# Mutational analysis of a minibinder against a Fido domain-containing protein

The target was a Fido domain-containing protein from Candidatus Aenigmatarchaeota archaeon.

Target sequence: MNSEYIISKDQIKWINRKYGGGLRSDAEIESALHLGKGKSAFRKIAYLWRAILVGHPFTDGNKRTALITALTMLKACKIKTGKKVNENLVSGIRKIAGENVTNVNRIERLIRYAVTGD

Starting binder sequence: QEDELEKLFGKVMNYMDQYFDLFEKGSDDDDDDDDLDDFLDEVLTLILAALDFFGDDEDQDDEEKKKKELEKLEKMLEKLKKKFEKIIKKRRFN

The two are predicted to dock like this:
């Protein structure tokens, strides 16, 4: 497993380009990328999800950007996804956004459960 | 050039949207789920390849290298298009 795949801020913005009208601020994405250095893939995704889903750096497409960023990072780490994993990831995104979940340990557990089933 | 890569990435992201449309509709057939999982895998592979091309070019003057990589991405996009067409044909028949 390649836990050292590092997505860049510009690559995330490129993913959002289809769905968003613009960028309000990239400060939280920058912070998430910094905090994720040296962490597992699940932890890296968790920091980014907090930045995107709660921080709302984009004017539109934050949920879709969060999902595609996670799927892309999981693919880069050769972690298989599919219908069930995607359903669980979507459910987790809705929970995080709807409850404003900021606890990164909880976000990471949601992602890890979605991918591994425990 | 960069405009061609952006146009290609836009097309890939349209296929990602098509995946989500089909994913949300669902299907009663387990074979349809496997086809859709394979389609997602190919879309993500192409997204990664495009993102790596975007970040890989430390040598802006190597036009031959850029052409080869773009050609590879275009071939991958054509394979993705064919796979999508098979999925749509199968669903229209049923």
């Amino acid at each position: 497993m390649n836990s050292e795949y590092i997505i860049s801020k510009d690559q995330i913005k490129w993913i959002n380009r289809k769905y968003g009208g613009g960028l309000r601020s990239d400060a939280e994405i920058e912070s998430a990328l910094h905090l994720g250095k040296g962490k597992s893939a699940f932890r890296k995704i968790a920091y980014l999800w907090r930045a995107i889903l709660v921080g709302h750096p984009f004017t539109d497409g934050n949920k879709r950007t969060a999902l595609i960023t996670a799927l892309t990072m999981l693919k880069a780490c050769k972690i298989k996804t599919g219908k069930k994993v995607n359903e669980n990831l979507v459910s987790g995104i809705r929970k995080i956004a709807g409850e404003n979940v900021t606890n990164v340990n909880r976000i990471e557990r949601l992602i890890r459960y979605a991918v591994t089933g425990d | 050039q960069e405009d061609e890569l952006e146009k290609l990435f836009g097309k890939v992201m349209n296929y990602m949207d098509q995946y989500f449309d089909l994913f949300e509709k669902g299907s009663d057939d387990d074979d349809d789920d496997d086809d859709l999982d394979d389609f997602l895998d190919e879309v993500l592979t192409l997204i990664l390849a495009a993102l790596d091309f975007f970040g890989d070019d430390e040598d802006q003057d190597d036009e031959e290298k850029k052409k080869k990589e773009l050609e590879k991405l275009e071939k991958m996009l054509e394979k993705l298009k064919k796979k999508f067409e098979k999925i749509i044909k199968k669903r229209r028949f049923n």

Every structure and binding outcome below was predicted by computation, not measured.

## Contacts along the two binder helices

Mutant 1 introduced Asp41Lys, Leu44Phe, Ile47Leu and Phe54Ala into the starting binder. Asp41 had formed a salt bridge with target Lys75, while Leu44 lay against target Leu71 and Lys75. Predicted affinity was far lower, and no reliable complex emerged. Charge repulsion and crowding near that lysine were plausible causes.

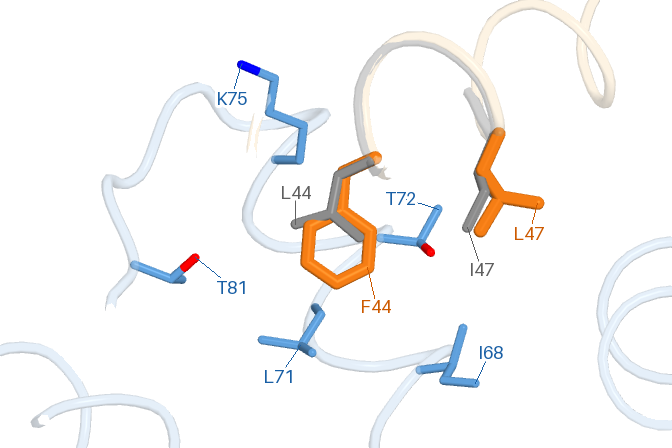
Leu44Phe and Ile47Leu are overlaid on the earlier pose near target Leu71, Thr72 and Lys75, with old side chains gray, new ones orange and target residues blue. Here and below, any dashes link polar atoms that lie close in one sampled model; the description keeps to bonds found in a majority of the models.

Mutant 2 combined Phe23Pro, Ile47Val and Phe54Asn. Phe23 had contacted target Lys83, Asn86 and Glu87, and Phe54 target Asp10 and Trp14. Predicted binding worsened sharply, leaving the binder's placement uncertain. Proline may have distorted the first helix, while asparagine offered little nonpolar surface.

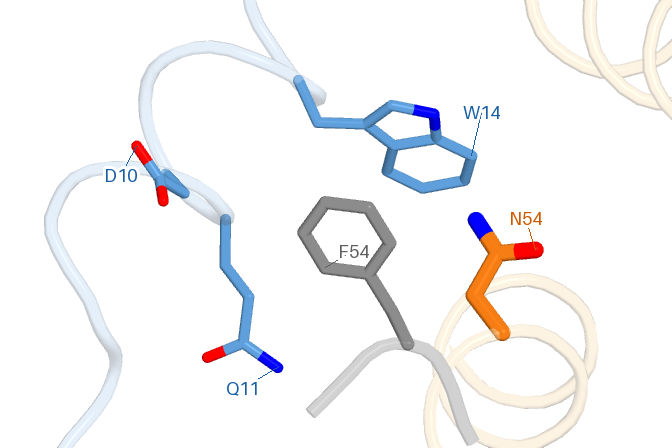
Phe54Asn is shown with target Asp10, Gln11 and Trp14.

Mutant 3 carried Met13Ser, Tyr19Phe, Leu40Tyr and Ile47Tyr. Met13 had rested on target Lys18 and Tyr19, and the binder's own Tyr19 hydrogen-bonded to target Asn86. The computed outcome was a large loss of engagement, with no dependable pose. Serine may have left a gap, or the new tyrosines been too bulky.

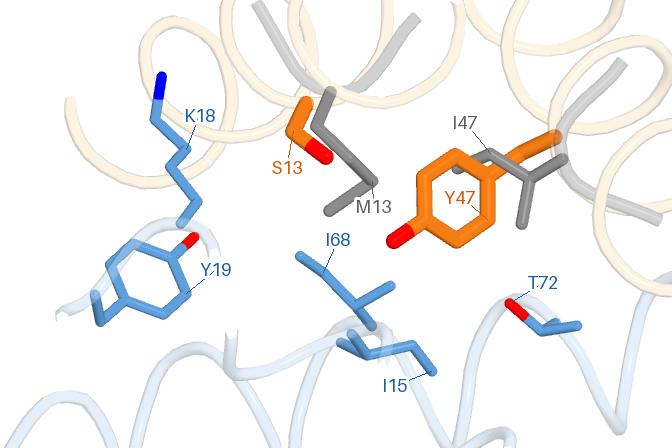
Met13Ser and Ile47Tyr appear with target Lys18, Tyr19, Ile68 and Thr72.

Mutant 4 comprised Asn14Met, Glu24Ile, Asp33Tyr and Leu51Ala. Asn14 and Asp33 had made polar contacts with target Lys18 and Lys83, respectively, and Leu51 touched target Gln11, Trp14 and Ile15. Modeled affinity was much lower and the complex unresolved, possibly because polar and nonpolar contacts were removed together.

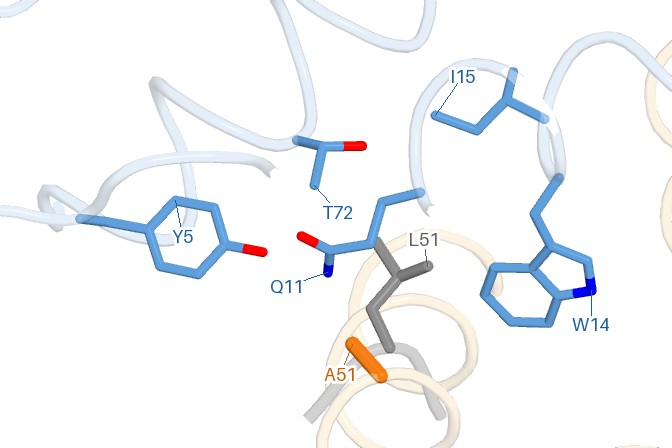
Leu51Ala is shown with target Gln11, Trp14 and Ile15.

Mutant 5 introduced Leu5Asn, Glu6Gln, Gly10Phe and Gly26Ser. Leu5 had contacted target Trp14 and Glu6 paired with target Arg17; neither glycine had a consistent partner. Predicted binding improved, and this became the current lead. Phe10 lay against target Arg17 and Lys18, and Ser26 hydrogen-bonded to target Lys83. These additions probably outweighed the fainter contacts of Asn5 and Gln6, although no mutation was tested alone.

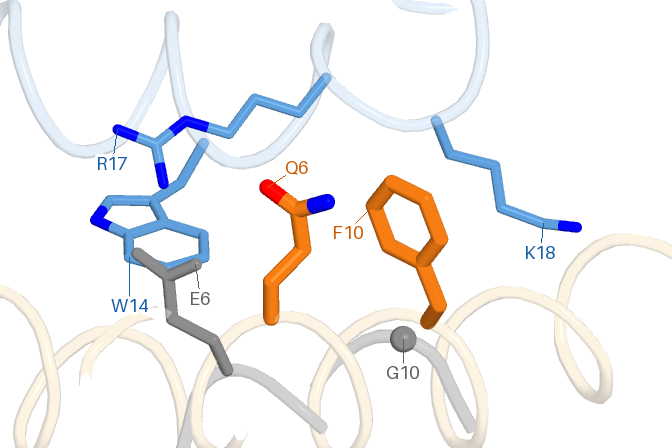
Glu6Gln and Gly10Phe appear with target Trp14, Arg17 and Lys18.

## The surface around target Ile15, Ile68 and Leu71

Mutant 6 combined Phe20Thr, Asp33Glu, Asp37Asn and Leu44Ile. Phe20 had covered target Arg64, Leu67 and Ile68, and Leu44 target Leu71 and Lys75. The predicted result was a large loss of engagement relative to the current lead. No reliable pose remained; the β-branched replacements may have filled this surface poorly.

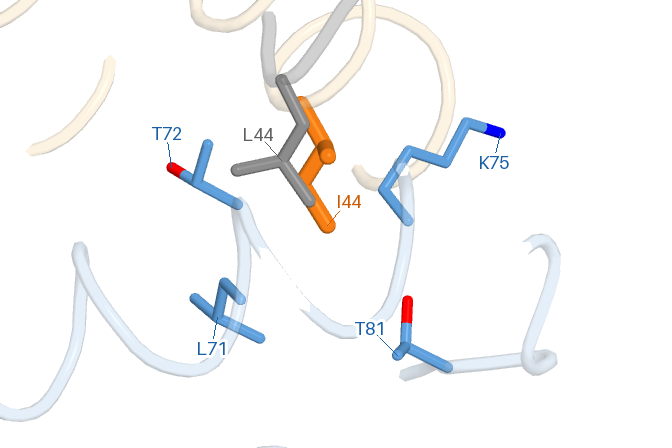
Leu44Ile is shown with target Leu71, Thr72 and Lys75.

Mutant 7 carried Phe9Arg, Phe20Tyr and Glu24Tyr. Phe9 had touched target Trp14 and Ile15, Phe20 reached target Ile68, and Glu24 had no stable partner. Computed affinity was far lower. Tyr24 gained target Val90 and Arg94, but Arg9 lost target Ile15, Tyr20 lost target Ile68, and Phe10 disengaged. New contacts at the edge apparently could not replace central packing.

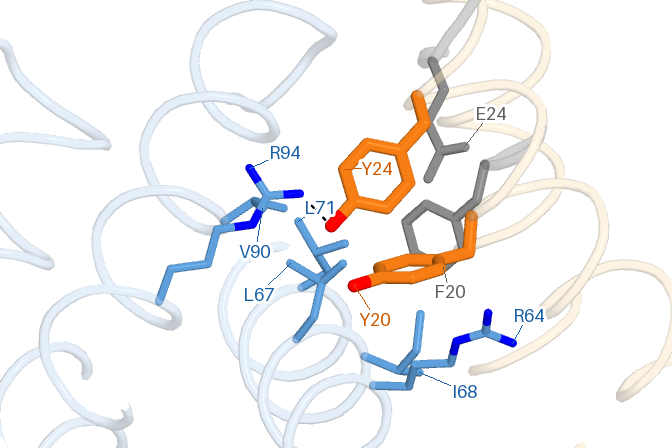
Phe20Tyr and Glu24Tyr appear with target Arg64, Leu67, Ile68, Val90 and Arg94.

Mutant 8 made Phe9Ile, Phe20His and Leu44Gln, at positions that had contacted target Ile15, Ile68 and Leu71, respectively. Modeled binding worsened greatly, and the binder could not be placed reliably. Histidine and glutamine were probably too polar for these hydrophobic partners.

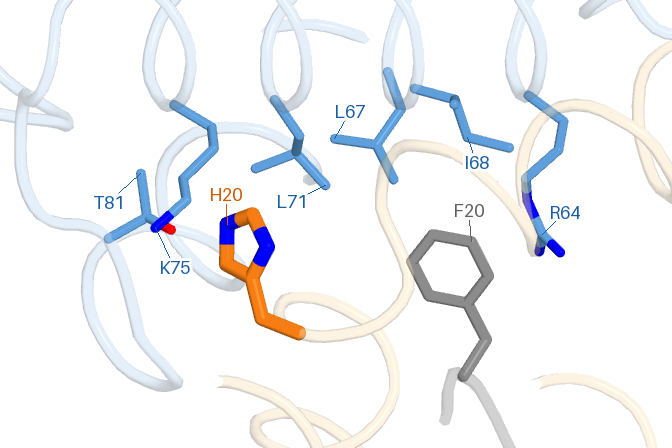
Phe20His is overlaid on the earlier pose near target Arg64, Leu67, Ile68 and Leu71.

Mutant 9 comprised Met13Asp, Asp17Ser, Asp52Glu and Phe54Tyr. Met13 had touched target Lys18, Tyr19 and Ile68, while Asp17 formed salt bridges with target Lys18 and Arg64. The outcome for predicted engagement was a large loss, without a credible pose. Burying a charge at position 13 while removing a well-paired one at 17 may have contributed.

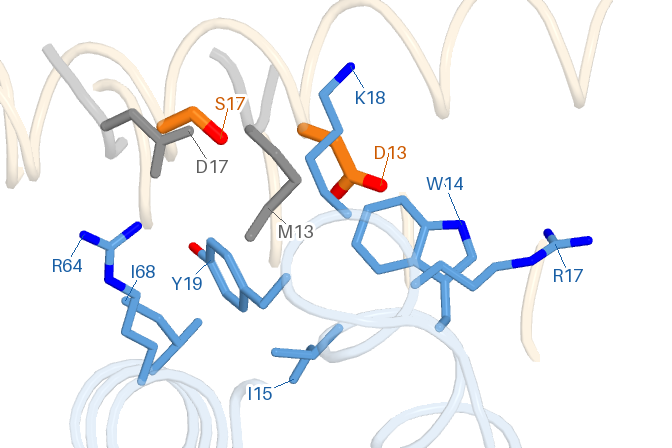
Met13Asp and Asp17Ser are shown with target Lys18, Tyr19, Arg64 and Ile68.

Mutant 10 introduced Phe9Ile, Met16Phe, Leu44His and Asp52Phe. Met16 had rested on target Ile68 and Leu44 on target Leu71, whereas Asp52 only grazed target Gln11. Predicted affinity was much lower, and the new contacts could not be determined. Crowding at position 16 or polarity at 44 could have interfered with packing.

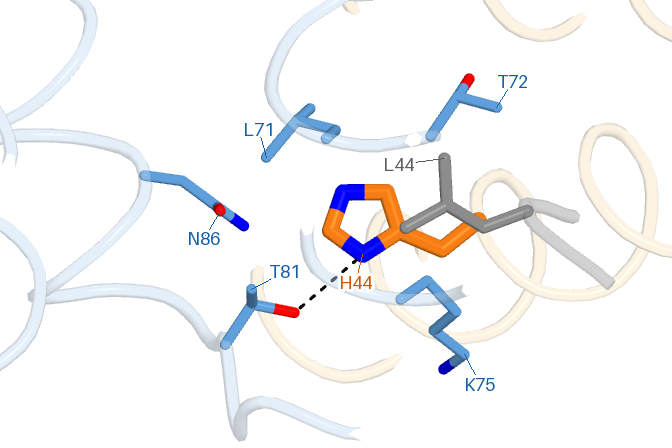
Leu44His appears with target Leu71, Lys75 and Thr81.

Mutant 11 combined Met16Asn, Phe23Trp and Leu48Ile. Met16 had contacted target Ile68, Phe23 the patch around target Asn86, and Leu48 target Tyr5, Thr72, Lys75 and Ala76. Computed binding worsened sharply. Trp23 kept the same partners, but Ile48 lost target Tyr5, Asn16 scarcely reached target Ile68, and Phe20 shifted away from it. Poorer hydrophobic coverage was a likely cause.

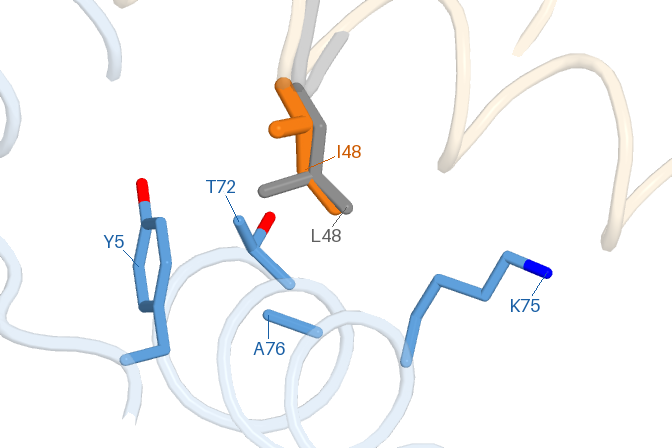
Leu48Ile is shown with target Tyr5, Thr72, Lys75 and Ala76.

Mutant 12 carried Phe9Ile, Thr45Val and Ile47Leu. Phe9 had spanned target Trp14 and Ile15, while the other two made only glancing contacts. The modeled outcome was a loss of engagement. Val45 and Leu47 remained marginal, Ile9 lost target Ile15, and Met13 exchanged target Ile68 for Ile15. Isoleucine apparently lacked the ring's reach.

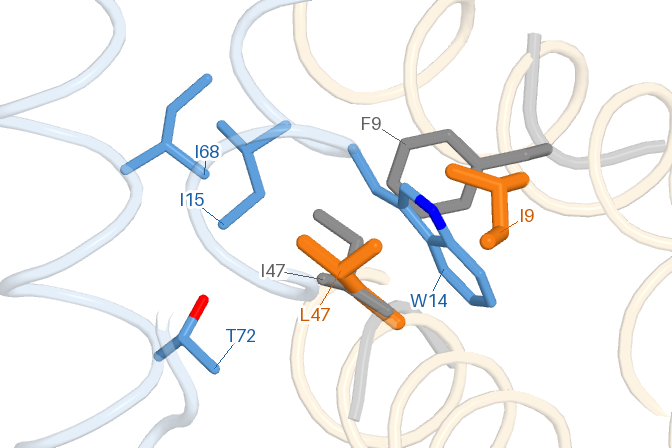
Phe9Ile and Ile47Leu appear with target Trp14, Ile15, Ile68 and Thr72.

## The regions around target Lys18, Lys75 and Lys83

Mutant 13 comprised Asp17Asn, Ser26Pro and Asp33Glu. Asp17 had paired with target Lys18 and Arg64, and the other two with target Lys83. Predicted affinity was lower. Glu33 preserved its salt bridge and Asn17 still hydrogen-bonded to target Tyr19, but the salt bridges at position 17 and hydrogen bonds at 26 disappeared, probably explaining the decline.

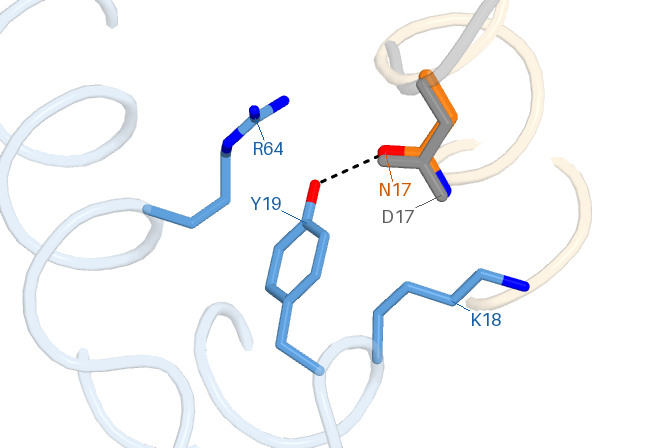
Asp17Asn is shown with target Lys18, Tyr19 and Arg64.

Mutant 14 introduced Met13Leu, Tyr19Phe and Phe23Val. Met13 had touched target Lys18, Tyr19 and Ile68, while binder Tyr19 and Phe23 both contacted target Asn86. Predicted binding improved, making this the current lead. Leu13 retained target Lys18 and Ile68, Phe19 lay against target Asn86, and Val23 touched target Lys83 and Glu87. Although Ser26 lost a backbone hydrogen bond, Phe20 gained target Leu71 and Asn86, suggesting that smaller neighbors together let its ring settle more fully.

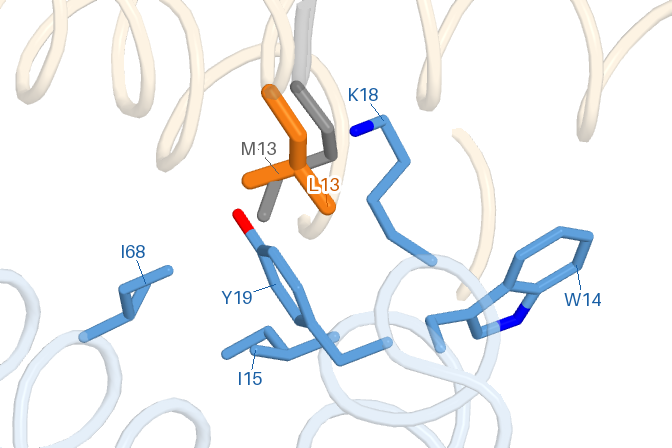
Met13Leu appears with target Lys18, Tyr19 and Ile68.

Mutant 15 combined Phe9Leu, Asp41Ser and Leu48Ile, at positions that had reached target Ile15, Lys75 and Tyr5, respectively. The computed outcome was a large loss of engagement relative to the current lead. Contacts with target Ile15 and Tyr5 vanished, and a hydrogen bond from Ser41 replaced the salt bridge. These losses probably accumulated.

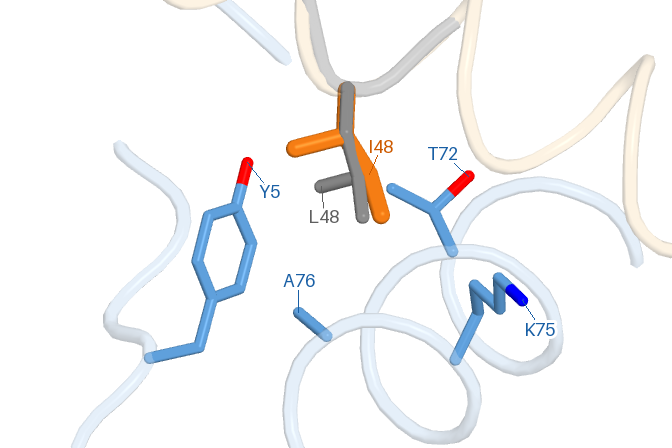
Leu48Ile is shown with target Tyr5, Thr72, Lys75 and Ala76.

Mutant 16 carried Asn14Asp, Phe20Gln and Ser27Thr. Asn14 and the Ser27 backbone had hydrogen-bonded to target Lys18 and Lys83, respectively, while Phe20 covered target Leu67, Ile68 and Leu71. Modeled affinity was far lower, with no trustworthy pose. Glutamine was probably a poor substitute on this nonpolar patch.

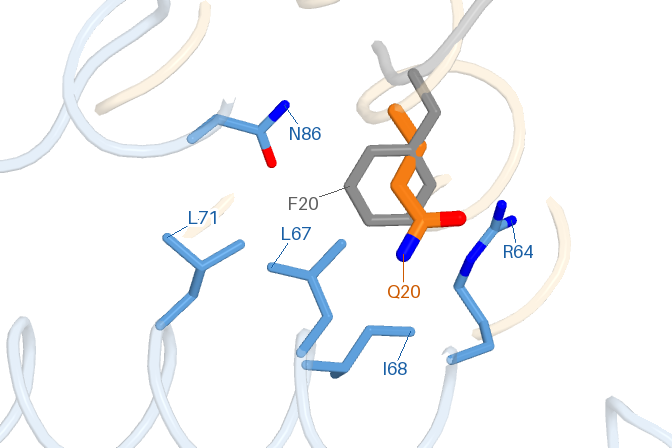
Phe20Gln is overlaid on the earlier pose near target Arg64, Leu67, Ile68, Leu71 and Asn86.

Mutant 17 comprised Phe9Tyr, Asn14Tyr, Ser27Glu and Asp37Trp. Phe9 had contacted target Trp14 and Ile15, Asn14 target Lys18, and Asp37 target Gly82 and the Lys83 backbone. Predicted binding worsened greatly, and no reliable complex emerged. Added bulk, including tryptophan against the target backbone, may have prevented close approach.

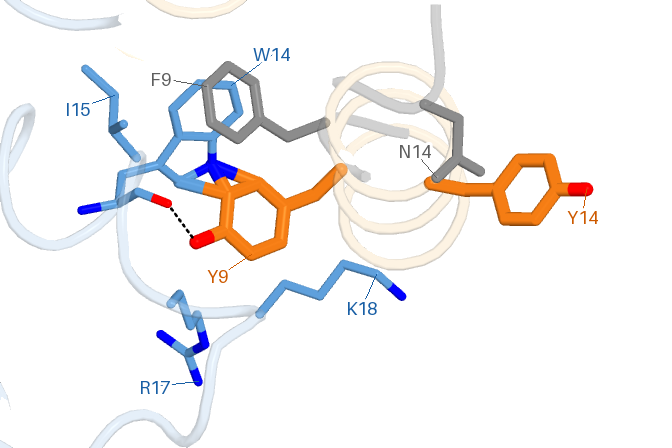
Phe9Tyr and Asn14Tyr appear with target Trp14, Ile15, Arg17 and Lys18.

## The whole interface

Mutant 14 was the best design, with stronger predicted binding than the starting binder. It carried Leu5Asn, Glu6Gln, Gly10Phe, Met13Leu, Tyr19Phe, Phe23Val and Gly26Ser.

Final sequence: QEDENQKLFFKVLNYMDQFFDLVEKSSDDDDDDDDLDDFLDEVLTLILAALDFFGDDEDQDDEEKKKKELEKLEKMLEKLKKKFEKIIKKRRFN

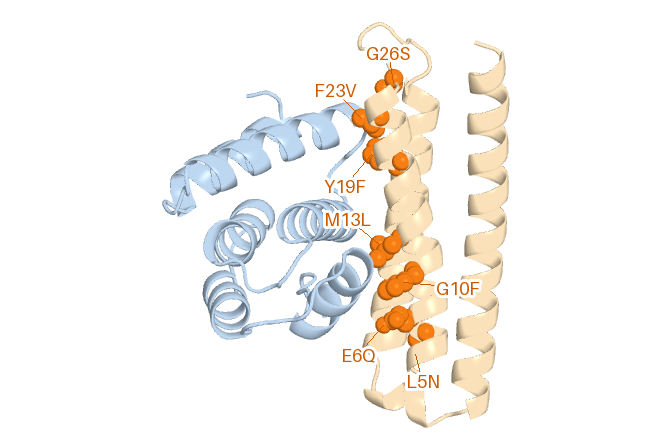
The final complex shows the target in pale blue, the binder in pale orange and side chains that differ from the start as orange spheres.

Because mutations came in groups, preferences at single positions remained inferences. The predictions favored a hydrophobic binder face: Phe9 on target Trp14 and Ile15, Phe20 on target Leu67, Ile68 and Leu71, Leu13 and Met16 beside target Ile68, and Leu44 and Leu48 around target Leu71 and Tyr5. Around it, they favored acidic residues at binder positions 17, 33 and 41, facing the target's lysines and Arg64. Phenylalanine at binder positions 10 and 19, valine at 23 and a hydrogen-bonding serine at 26 accompanied the gains.

The predictions disfavored combinations that put polar or charged groups into the hydrophobic face, replaced its leucines with isoleucine or either ring at 9 and 20, removed those acidic charges, or added bulk where the second helix approached the target.